The target was an ankyrin repeat domain-containing protein from Polaromonas sp.

Target sequence: MDRAFNADSLPIVRALLASGANVNACDSNNDQLIHSVASFGDVELLTSVIAAGGNVNASNNYRVQPIQLAALWGKTAMLQALIAAGADIHTLALSGKQPIHNAAKSKSAEALKILIGAGSNVNAKDDDGRRPLDFALQSGTSEMVAVLRAAGAVTGAN

Starting antibody Fv, numbered sequentially along each chain: VH: EVQLVESGGGLVQPGGSLRLSCAASGFTFTINPFHWVRQAPGKGLEWVARIPTGSDNTRYADSVKGRFTISADTSKNTAYLQMNSLRAEDTAVYYCAREQYYPRRDNDVIGYWGQGTLVTVSS VL: DIQMTQSPSSLSASVGDRVTITCRASQDIKYGYVNLLAWYQQKPGKAPKLLIYWANKLQSGVPSRFSGSGSGTDFTLTISSLQPEDFATYYCQQQLNRLYTFGQGTKVEIK

Backbone model:
């Protein structure tokens, strides 16, 4: 149970669903199957986990929720599906990051567009005072920078 | 080419004070947090302090809390360590360090190091 | 506070040997799907150099003979074929919750 939540966990997730196991079981970090699905799975598998009673807003020990993982990995179909299923687009991890910070680290301009369109704060600061635009300027694409600036984003430092 | 250059080390009496500086150059962006890490002669590495450049959310090792203050001047791309009430056990090489940004990860790591500056606290 | 315990404290090895160094955290240091562990190499009189980040990711410019493994509390640095330039002290380091702890170090010496 304690090792279900990495890139190699998808076969384990599928086996647990097939066996009828408790989809809300968690590892030592309180990561649940839905965290692995948001990171590495597809929308069909997400639908199955939710139908089996999975919590779209499950928080691990670091207050990381599935939507933050989908945003971080640039999983745009998953991100849309999580939002449609009631994921909290404003949730705060212990780092002070919201899903829009994670999307700004993903190199996916589409992930940013999805979250901006859903009402995310483009100027939210994390615990280090960094805003989404700061991440896009460090390693993002010119499209990501343009998307953020068009929505009113500014830098957090200087 | 990125560089971190420490200065301000030297010999000081117990109970004295020193201020270390770390000048950063060659970084594309100035938001990467600064760290101080020290190493006593013949000993291992000990983390001292961290300052993010966009907030006042500083962190300190318990061994230096209340005596040391980390600060930064983003306009000069420079970090500082004010060391007060110095003790013999504070004798060490003090390294400036800076976090390296990695896309697609929530956390960065210390990836850049200066050459170190020696602080000797001796009667 | 998270304690980091390295083993061994020192070892003697010959060029070409396979070397393993272990690091144990006093609690799980995973954040999301990332183990918040790094490995550093330090030669006498020099600053530390980052080798491995997030337990198993090789830093740019580091030779592929270096690798990291492990998860949760138990981590390993492996040098598959020791080279003359690899005689150094190696440190693991965790960074959970913006608090940073180094292991005590492992000195790799020429036999």
């Amino acid at each position: 149970m304690d090792r279900a939540f990495n890139a190699d966990s998808l076969p384990i997730v599928r086996a647990l669903l097939a066996s009828g196991a408790n989809v809300n079981a968690c590892d030592s970090n309180n990561d649940q199957l839905i965290h692995s699905v948001a990171s590495f799975g597809d929308v069909e598998l997400l639908t199955s986990v939710i139908a089996a009673g999975g919590n779209v807003n499950a928080s691990n020990n670091y207050r990381v929720q599935p939507i933050q993982l989908a945003a971080l990995w640039g999983k745009t179909a998953m991100l849309q599906a999580l939002i449609a299923a009631g994921a909290d687009i404003h949730t705060l991890a212990l780092s002070g990051k919201q899903p829009i910070h994670n999307a700004a680290k993903s190199k996916s301009a589409e992930a940013l567009k999805i979250l901006i369109g859903a009402g995310s704060n483009v100027n939210a600061k994390d615990d280090d005072g960094r805003r989404p635009l700061d991440f896009a300027l460090q390693s993002g694409t010119s499209e990501m920078v343009a998307v953020l600036r068009a929505a009113g984003a500014v830098t957090g430092a200087n | 080419e990125v560089q971190l250059v420490e200065s301000g080390g030297g010999l000081v009496q117990p109970g004295g004070s020193l201020r270390l500086s770390c000048a950063a150059s060659g970084f594309t962006f100035t938001i990467n947090p600064f760290h101080w890490v020290r190493q006593a002669p013949g000993k291992g590495l000990e983390w001292v302090a961290r300052i993010p450049t966009g907030s006042d959310n500083t962190r300190y090792a318990d061994s230096v809390k209340g005596r040391f203050t980390i600060s930064a001047d983003t306009s000069k791309n420079t970090a500082y360590l004010q060391m007060n009430s110095l003790r013999a056990e504070d004798t060490a090489v003090y390294y400036c360090a800076r976090e390296q940004y990695y896309p697609r990860r929530d956390n960065d790591v210390i990836g850049y190091w200066g050459q170190g500056t020696l602080v000797t606290v001796s009667s | 506070d998270i304690q980091m315990t390295q083993s061994p404290s020192s070892l003697s090895a010959s060029v070409g040997d396979r070397v393993t160094i272990t690091c144990r955290a006093s609690q799980d240091i995973k954040y999301g799907y990332v183990n918040l562990l790094a490995w550093y190499q330090q030669k006498p009189g020099k600053a530390p150099k980052l080798l491995i980040y997030w337990a198993n990711k090789l830093q740019s410019g580091v030779p592929s003979r270096f690798s990291g493994s492990g998860s949760g509390t138990d981590f390993t640095l492996t040098i598959s074929s020791l080279q003359p330039e690899d005689f150094a002290t190696y440190y693991c380091q965790q960074q959970l919750n913006r608090l940073y702890t180094f292991g005590q170090g492992t000195k790799v010496e020429i036999k």

Every structure and every verdict on binding below came from computational prediction, not from measurement.

## Step 1: CDR-H2 and CDR-H3

VH G54→L + VH Y101→K was predicted to be strongly deleterious. In the starting design, VH G54 made a backbone hydrogen bond with target D128, while VH Y101 lay against target F135, Q138 and S139 and hydrogen-bonded to the serine. The variant could not be placed reliably, so its contacts were unknown. Lysine may have been unwelcome near target K105 and R130, but the two mutations were not separated.

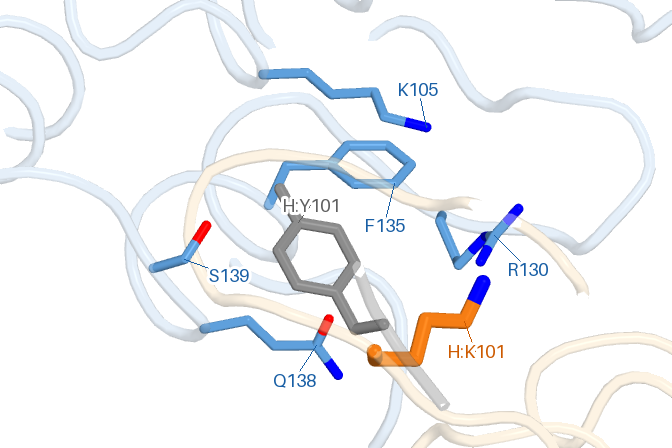
VH Y101→K laid onto the starting pose, with the old side chain gray, the new one orange, and target K105, R130, F135, Q138 and S139 blue. Here and below, any dashes link polar atoms that lie close in one sampled model; the text counts only contacts that most of the models share.

## Step 2: CDR-H1

VH T30→L left computed binding about the same. Neither side chain made lasting contact with the target, so the added hydrophobic surface presumably had nothing to cover. The starting design remained the incumbent.

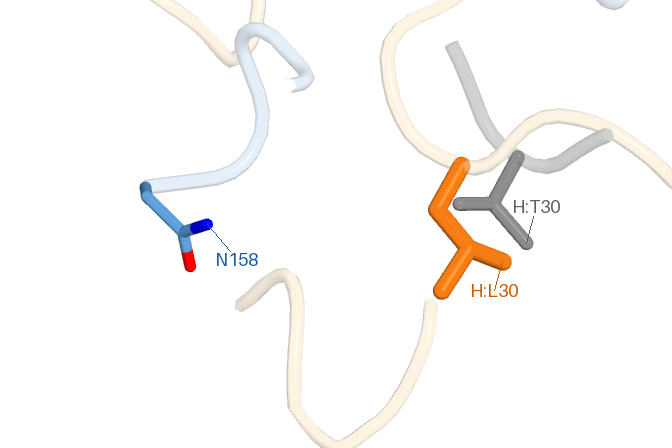
VH T30→L, shown with target N158.

## Step 3: CDR-L3

With VL N97→M, predicted affinity increased, and the variant became the incumbent. Asparagine had only grazed target Y62, whereas methionine settled against both Y62 and L94. A longer, flexible, nonpolar side chain probably suited this hydrophobic patch, enough to outweigh losses elsewhere that included the salt bridge from VH D106 to target K97.

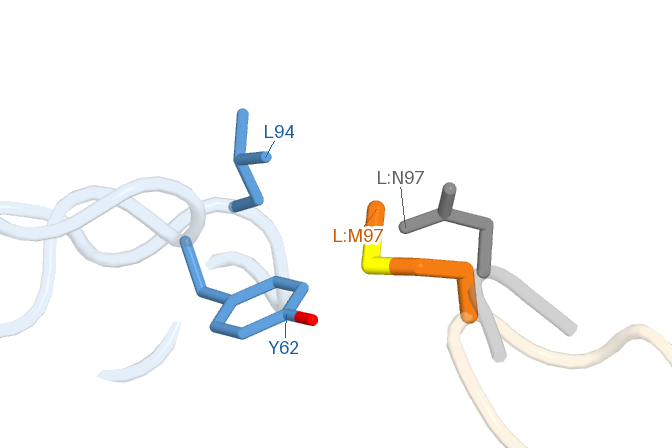
VL N97→M beside target Y62 and L94.

## Step 4: CDR-H2 and CDR-L2

VH P52→K + VL N56→S gave a far poorer predicted binder and was discarded. VH P52 had rested against target D128, and VL N56 had no regular partner. No dependable binding geometry emerged for the variant. Losing proline's constraint on the loop was a plausible cause, though the VL mutation could not be excluded.

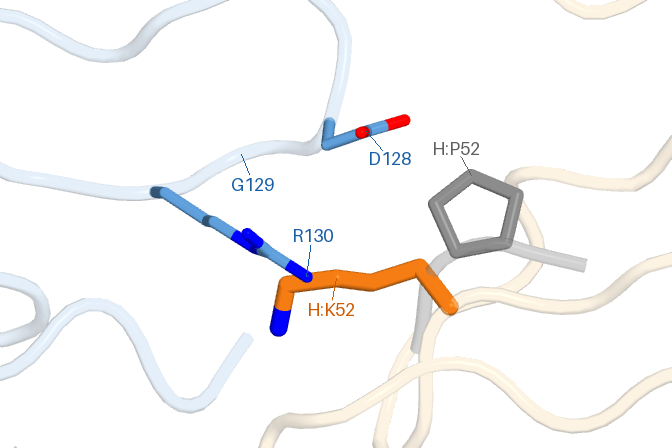
VH P52→K, shown with target D128, G129 and R130.

## Step 5: CDR-L3

Computed binding went down with VL L96→E, so the incumbent stayed. Leucine had packed against target Y62, and glutamate hydrogen-bonded to it instead. The binder shifted, VL M97 lost its own contact with that tyrosine, and VL Y33 lost a hydrogen bond to target S36. The result suggested that target Y62 was better served by nonpolar cover than by a charged partner.

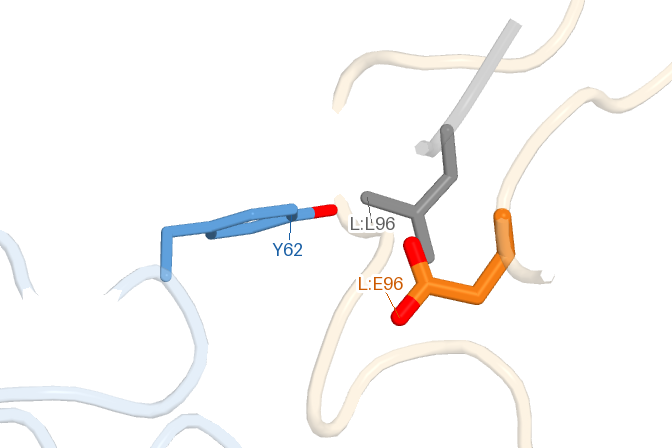
VL L96→E beside target Y62.

## Step 6: CDR-L2

VL K57→L was predicted to be neutral and was not kept. Neither lysine nor leucine engaged the target consistently, which probably explained why removing the charge mattered so little.

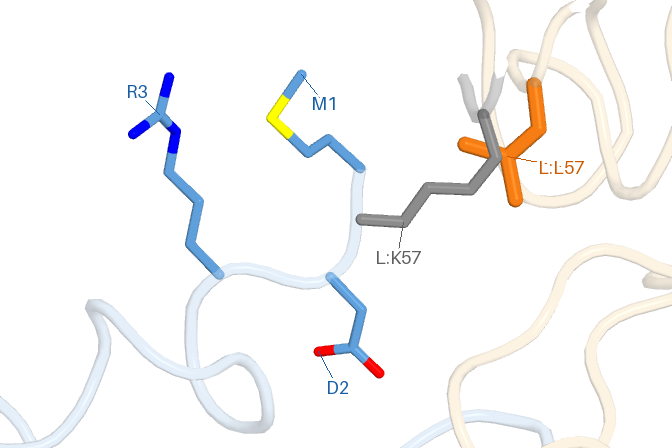
VL K57→L, shown with target M1, D2 and R3.

## Step 7: CDR-H3 and CDR-L2

Predicted affinity was lower for VH Y102→D + VL K57→R, and both were dropped. VH Y102 had brushed target K105, while aspartate found no stable partner; VL position 57 stayed out of contact. Elsewhere, VH N32 gained a hydrogen bond to target Q138, but VL Y33 lost one to target S36 and VL M97 came off target Y62. The cost may have been indirect, since contacts at the mutated sites explained little.

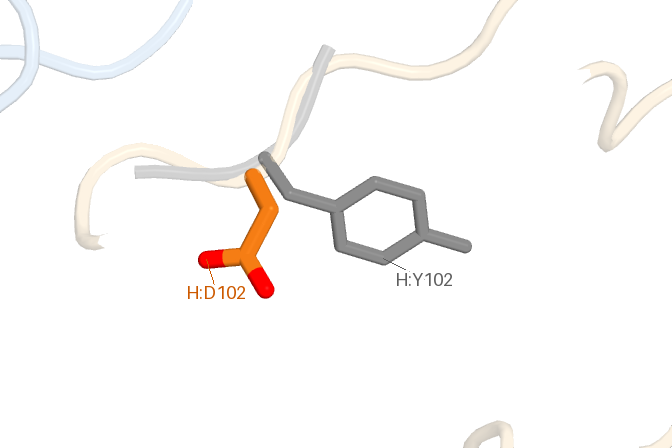
VH Y102→D, with no target residue near enough to draw.

## Step 8: CDR-H2 and CDR-L1

VH G54→L + VL Y33→F was predicted to be beneficial, and both entered the incumbent. VH G54 had by then only skimmed the target, whereas leucine reached target G129, R130, G156 and A157. VL F33 gave up tyrosine's hydrogen bonds to target S36 but stayed seated among target H35, S36, F40 and L69, suggesting that the ring mattered more than the hydroxyl.

Neither mutation could be credited alone. However, the leucine's presence here pointed to VH Y101→K as the likelier problem in step 1.

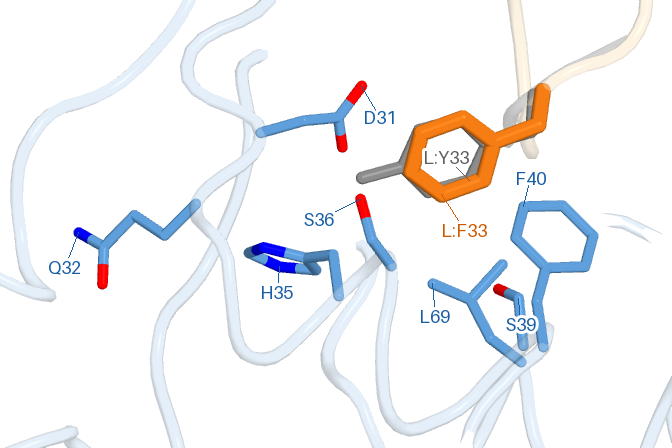
VL Y33→F among target D31, H35, S36, S39, F40 and L69.

## Step 9: CDR-H3

Computed binding went up with VH R104→G, which was carried forward. Arginine had touched target S106 and hydrogen-bonded to its backbone. Glycine lost those contacts but preserved the backbone-to-backbone hydrogen bond with target K105. No new contact accounted for the gain. Removing bulk and positive charge near target K105 and K107 may have let the loop sit more comfortably.

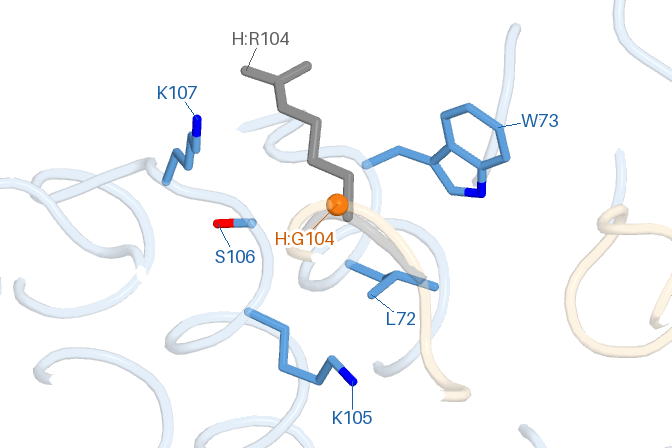
VH R104→G, shown with target L72, W73, K105, S106 and K107.

## Step 10: CDR-H2 and CDR-H3

VH N57→H + VH Y101→Q left predicted affinity essentially unchanged, and the incumbent stood. Histidine turned a glancing contact with target D127 into packing and a hydrogen bond to its backbone. Glutamine, like tyrosine, lay against target F135 and Q138 and hydrogen-bonded to S139. An uncharged polar residue therefore seemed tolerable at VH 101, although opposing effects of the two mutations could have cancelled.

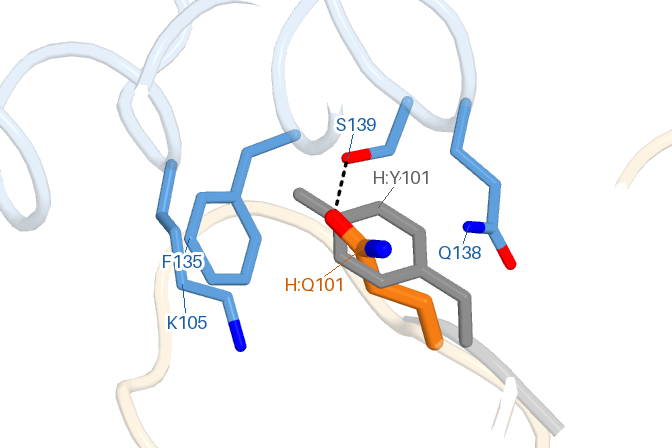
VH Y101→Q beside target K105, F135, Q138 and S139.

## Step 11: CDR-L1

VL Y31→W made a poorer predicted binder and was set aside. Tryptophan retained tyrosine's contacts with target Y62 and V64 and also reached L72. Meanwhile, VL F33 lost touch with target L69, and VL M97 with target L94. The larger ring apparently gained its extra reach at the expense of neighbouring packing.

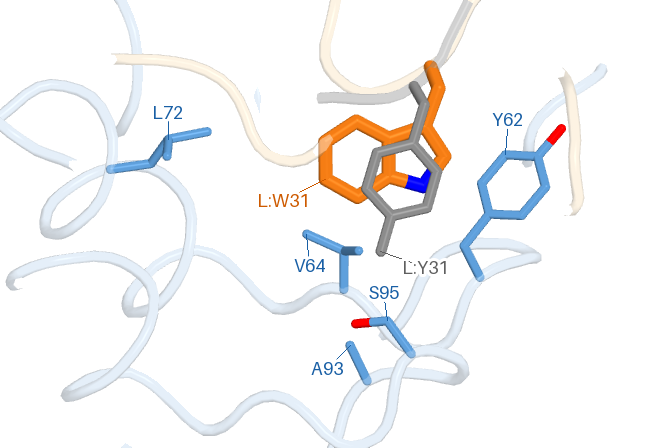
VL Y31→W among target Y62, V64, L72, A93 and S95.

## Step 12: CDR-H3 and CDR-L3

Predicted affinity was higher with VH R105→G + VL R98→Y, making this the new incumbent. VH G105 lost arginine's packing against target W73 but kept the backbone hydrogen bond to target K105. VL R98 had formed a salt bridge with target D128 while sitting close to the positive K97 and R130; tyrosine made only faint contacts there.

New hydrogen bonds joined VH N57 to target D128 and the VL G32 backbone to target W73, while one from VL D28 to target S28 disappeared. Relief of charge repulsion may have helped, but each mutation's share was unresolved.

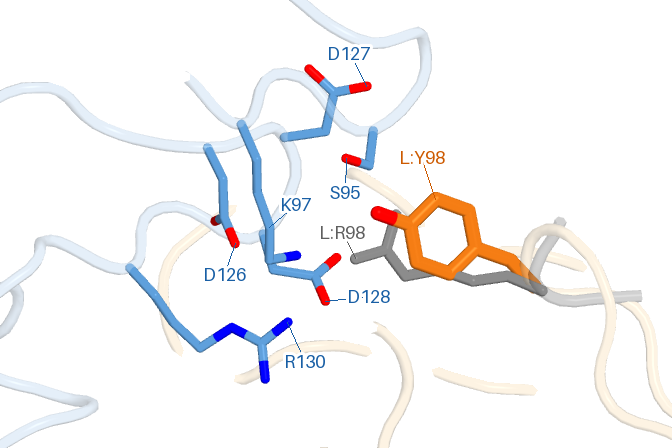
VL R98→Y, shown with target S95, K97, D127, D128 and R130.

## Step 13: CDR-L1

With VL F33→K, predicted affinity decreased sharply, so phenylalanine stayed. Its ring had occupied a site lined by target F5, N6, D31, H35, S36, S39, F40 and L69. Lysine touched only target S39, F40 and W73, and the hydrogen bond from VL G32 to target W73 was lost. A slender, charged chain was probably a poor substitute for a broad nonpolar ring.

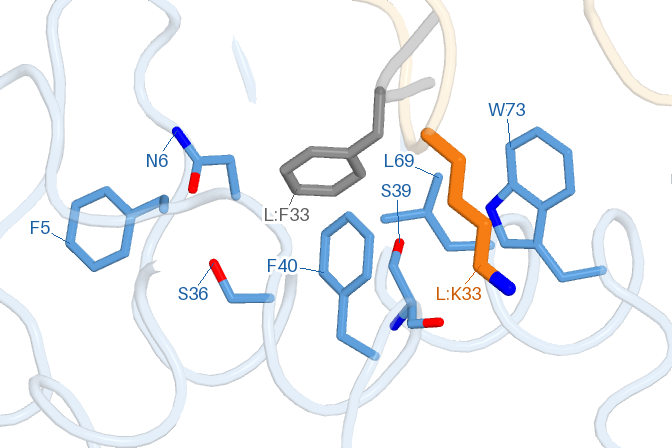
VL F33→K among target F5, N6, S36, S39, F40, L69 and W73.

## Step 14: CDR-L1

VL G32→N was predicted to be neutral and was not adopted. Glycine's backbone hydrogen bond to target W73 gave way to asparagine's packing against target L69 and L72, apparently an even exchange.

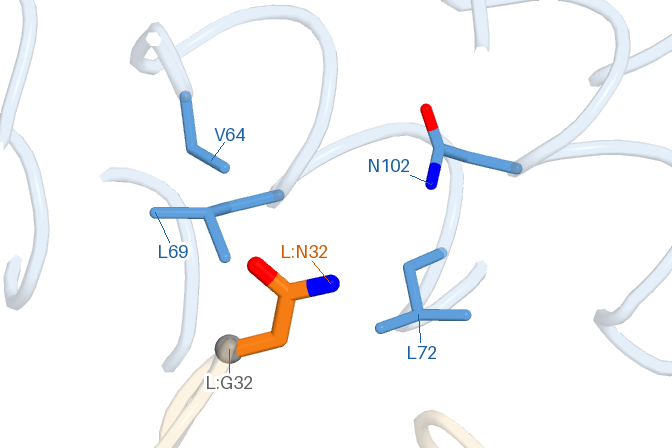
VL G32→N beside target V64, L69, L72 and N102.

## Step 15: CDR-H2 and CDR-H3

Computed binding went down steeply for VH P52→L + VH G104→F, leaving the incumbent in place. Leucine kept proline's contact with target D128 and added R130. Phenylalanine lay against target L72 and W73, but glycine's backbone hydrogen bond with target K105 was gone. CDR-H1 contacts also changed, with VH F29 leaving target L137 and Q138. Either mutation could have distorted its loop, since both replaced residues with distinctive backbone preferences.

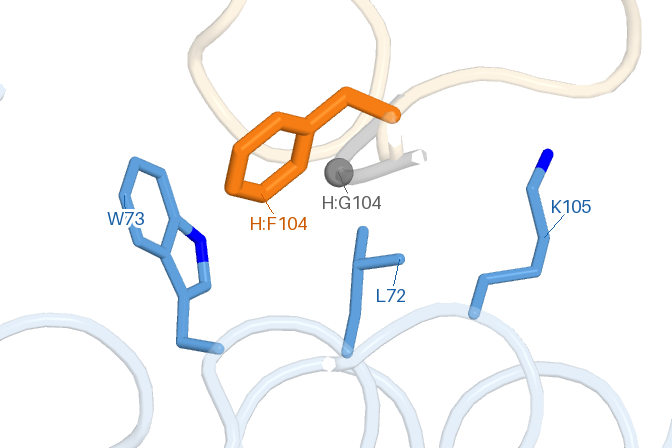
VH G104→F beside target L72, W73 and K105.

## Step 16: CDR-H1 and CDR-L1

VH F29→D + VL F33→K was predicted to be deleterious and was rejected. VH F29 had covered target L137 and Q138, whereas aspartate scarcely reached Q138. VL K33 again contacted only target S39, F40 and W73. Lost aromatic packing was the likely cost, though the contacts did not explain why the pair fared less badly than VL F33→K alone.

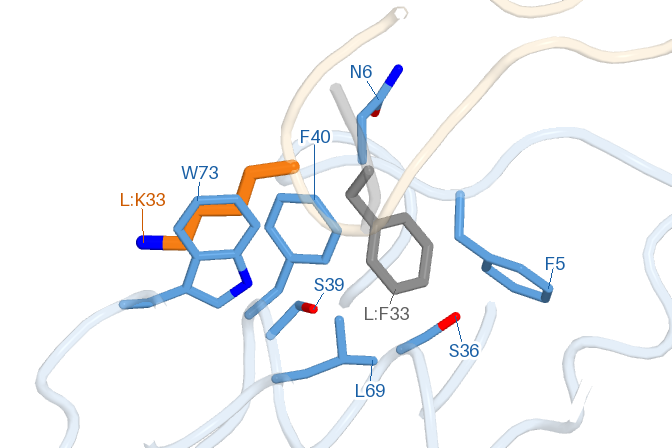
VL F33→K, shown with target F5, N6, S36, S39, F40, L69 and W73.

## The final design and its lessons

The best design was the incumbent from step 12, carrying VH G54→L + VH R104→G + VH R105→G + VL Y33→F + VL N97→M + VL R98→Y. Its predicted affinity was far higher than that of the start, and its interface was modelled with confidence.

Final sequence: VH: EVQLVESGGGLVQPGGSLRLSCAASGFTFTINPFHWVRQAPGKGLEWVARIPTLSDNTRYADSVKGRFTISADTSKNTAYLQMNSLRAEDTAVYYCAREQYYPGGDNDVIGYWGQGTLVTVSS VL: DIQMTQSPSSLSASVGDRVTITCRASQDIKYGFVNLLAWYQQKPGKAPKLLIYWANKLQSGVPSRFSGSGSGTDFTLTISSLQPEDFATYYCQQQLMYLYTFGQGTKVEIK

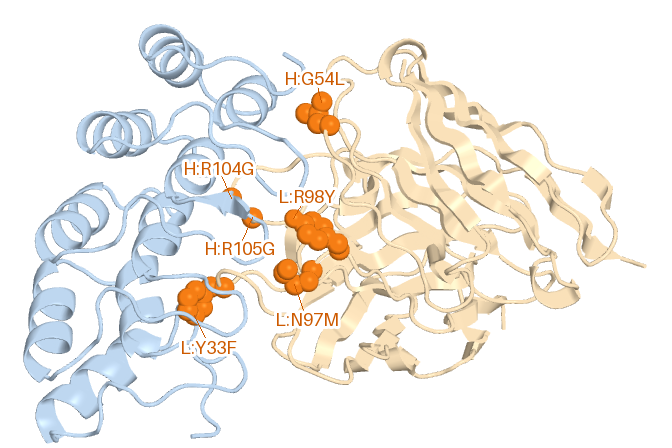
The final complex, with the target pale blue, the binder pale orange and the side chains that differ from the start as orange spheres.

In VL, the predictions favored well-fitted hydrophobic packing: phenylalanine at 33 against target F5, F40 and L69, and tyrosine at 31, leucine at 96 and methionine at 97 around target Y62. In VH, they favored proline at 52 beside target D128, an uncharged residue such as tyrosine at 101 against target F135 and Q138, and glycine at 104, whose backbone bonded to target K105. VH L54, VH G105 and VL Y98 were favored too, but only as members of paired mutations. Salt bridges from VH R50, VH D108 and VL K30 also spanned the modelled interface, though those positions were never varied.

The predictions argued against charge at VL 33 or 96, a larger ring at VL 31 and, less certainly, replacement of VH P52, bulk at VH 104 or positive side chains facing target K97, K105 and K107. Extra contacts tended not to raise computed binding when they displaced those already holding the loops against the target.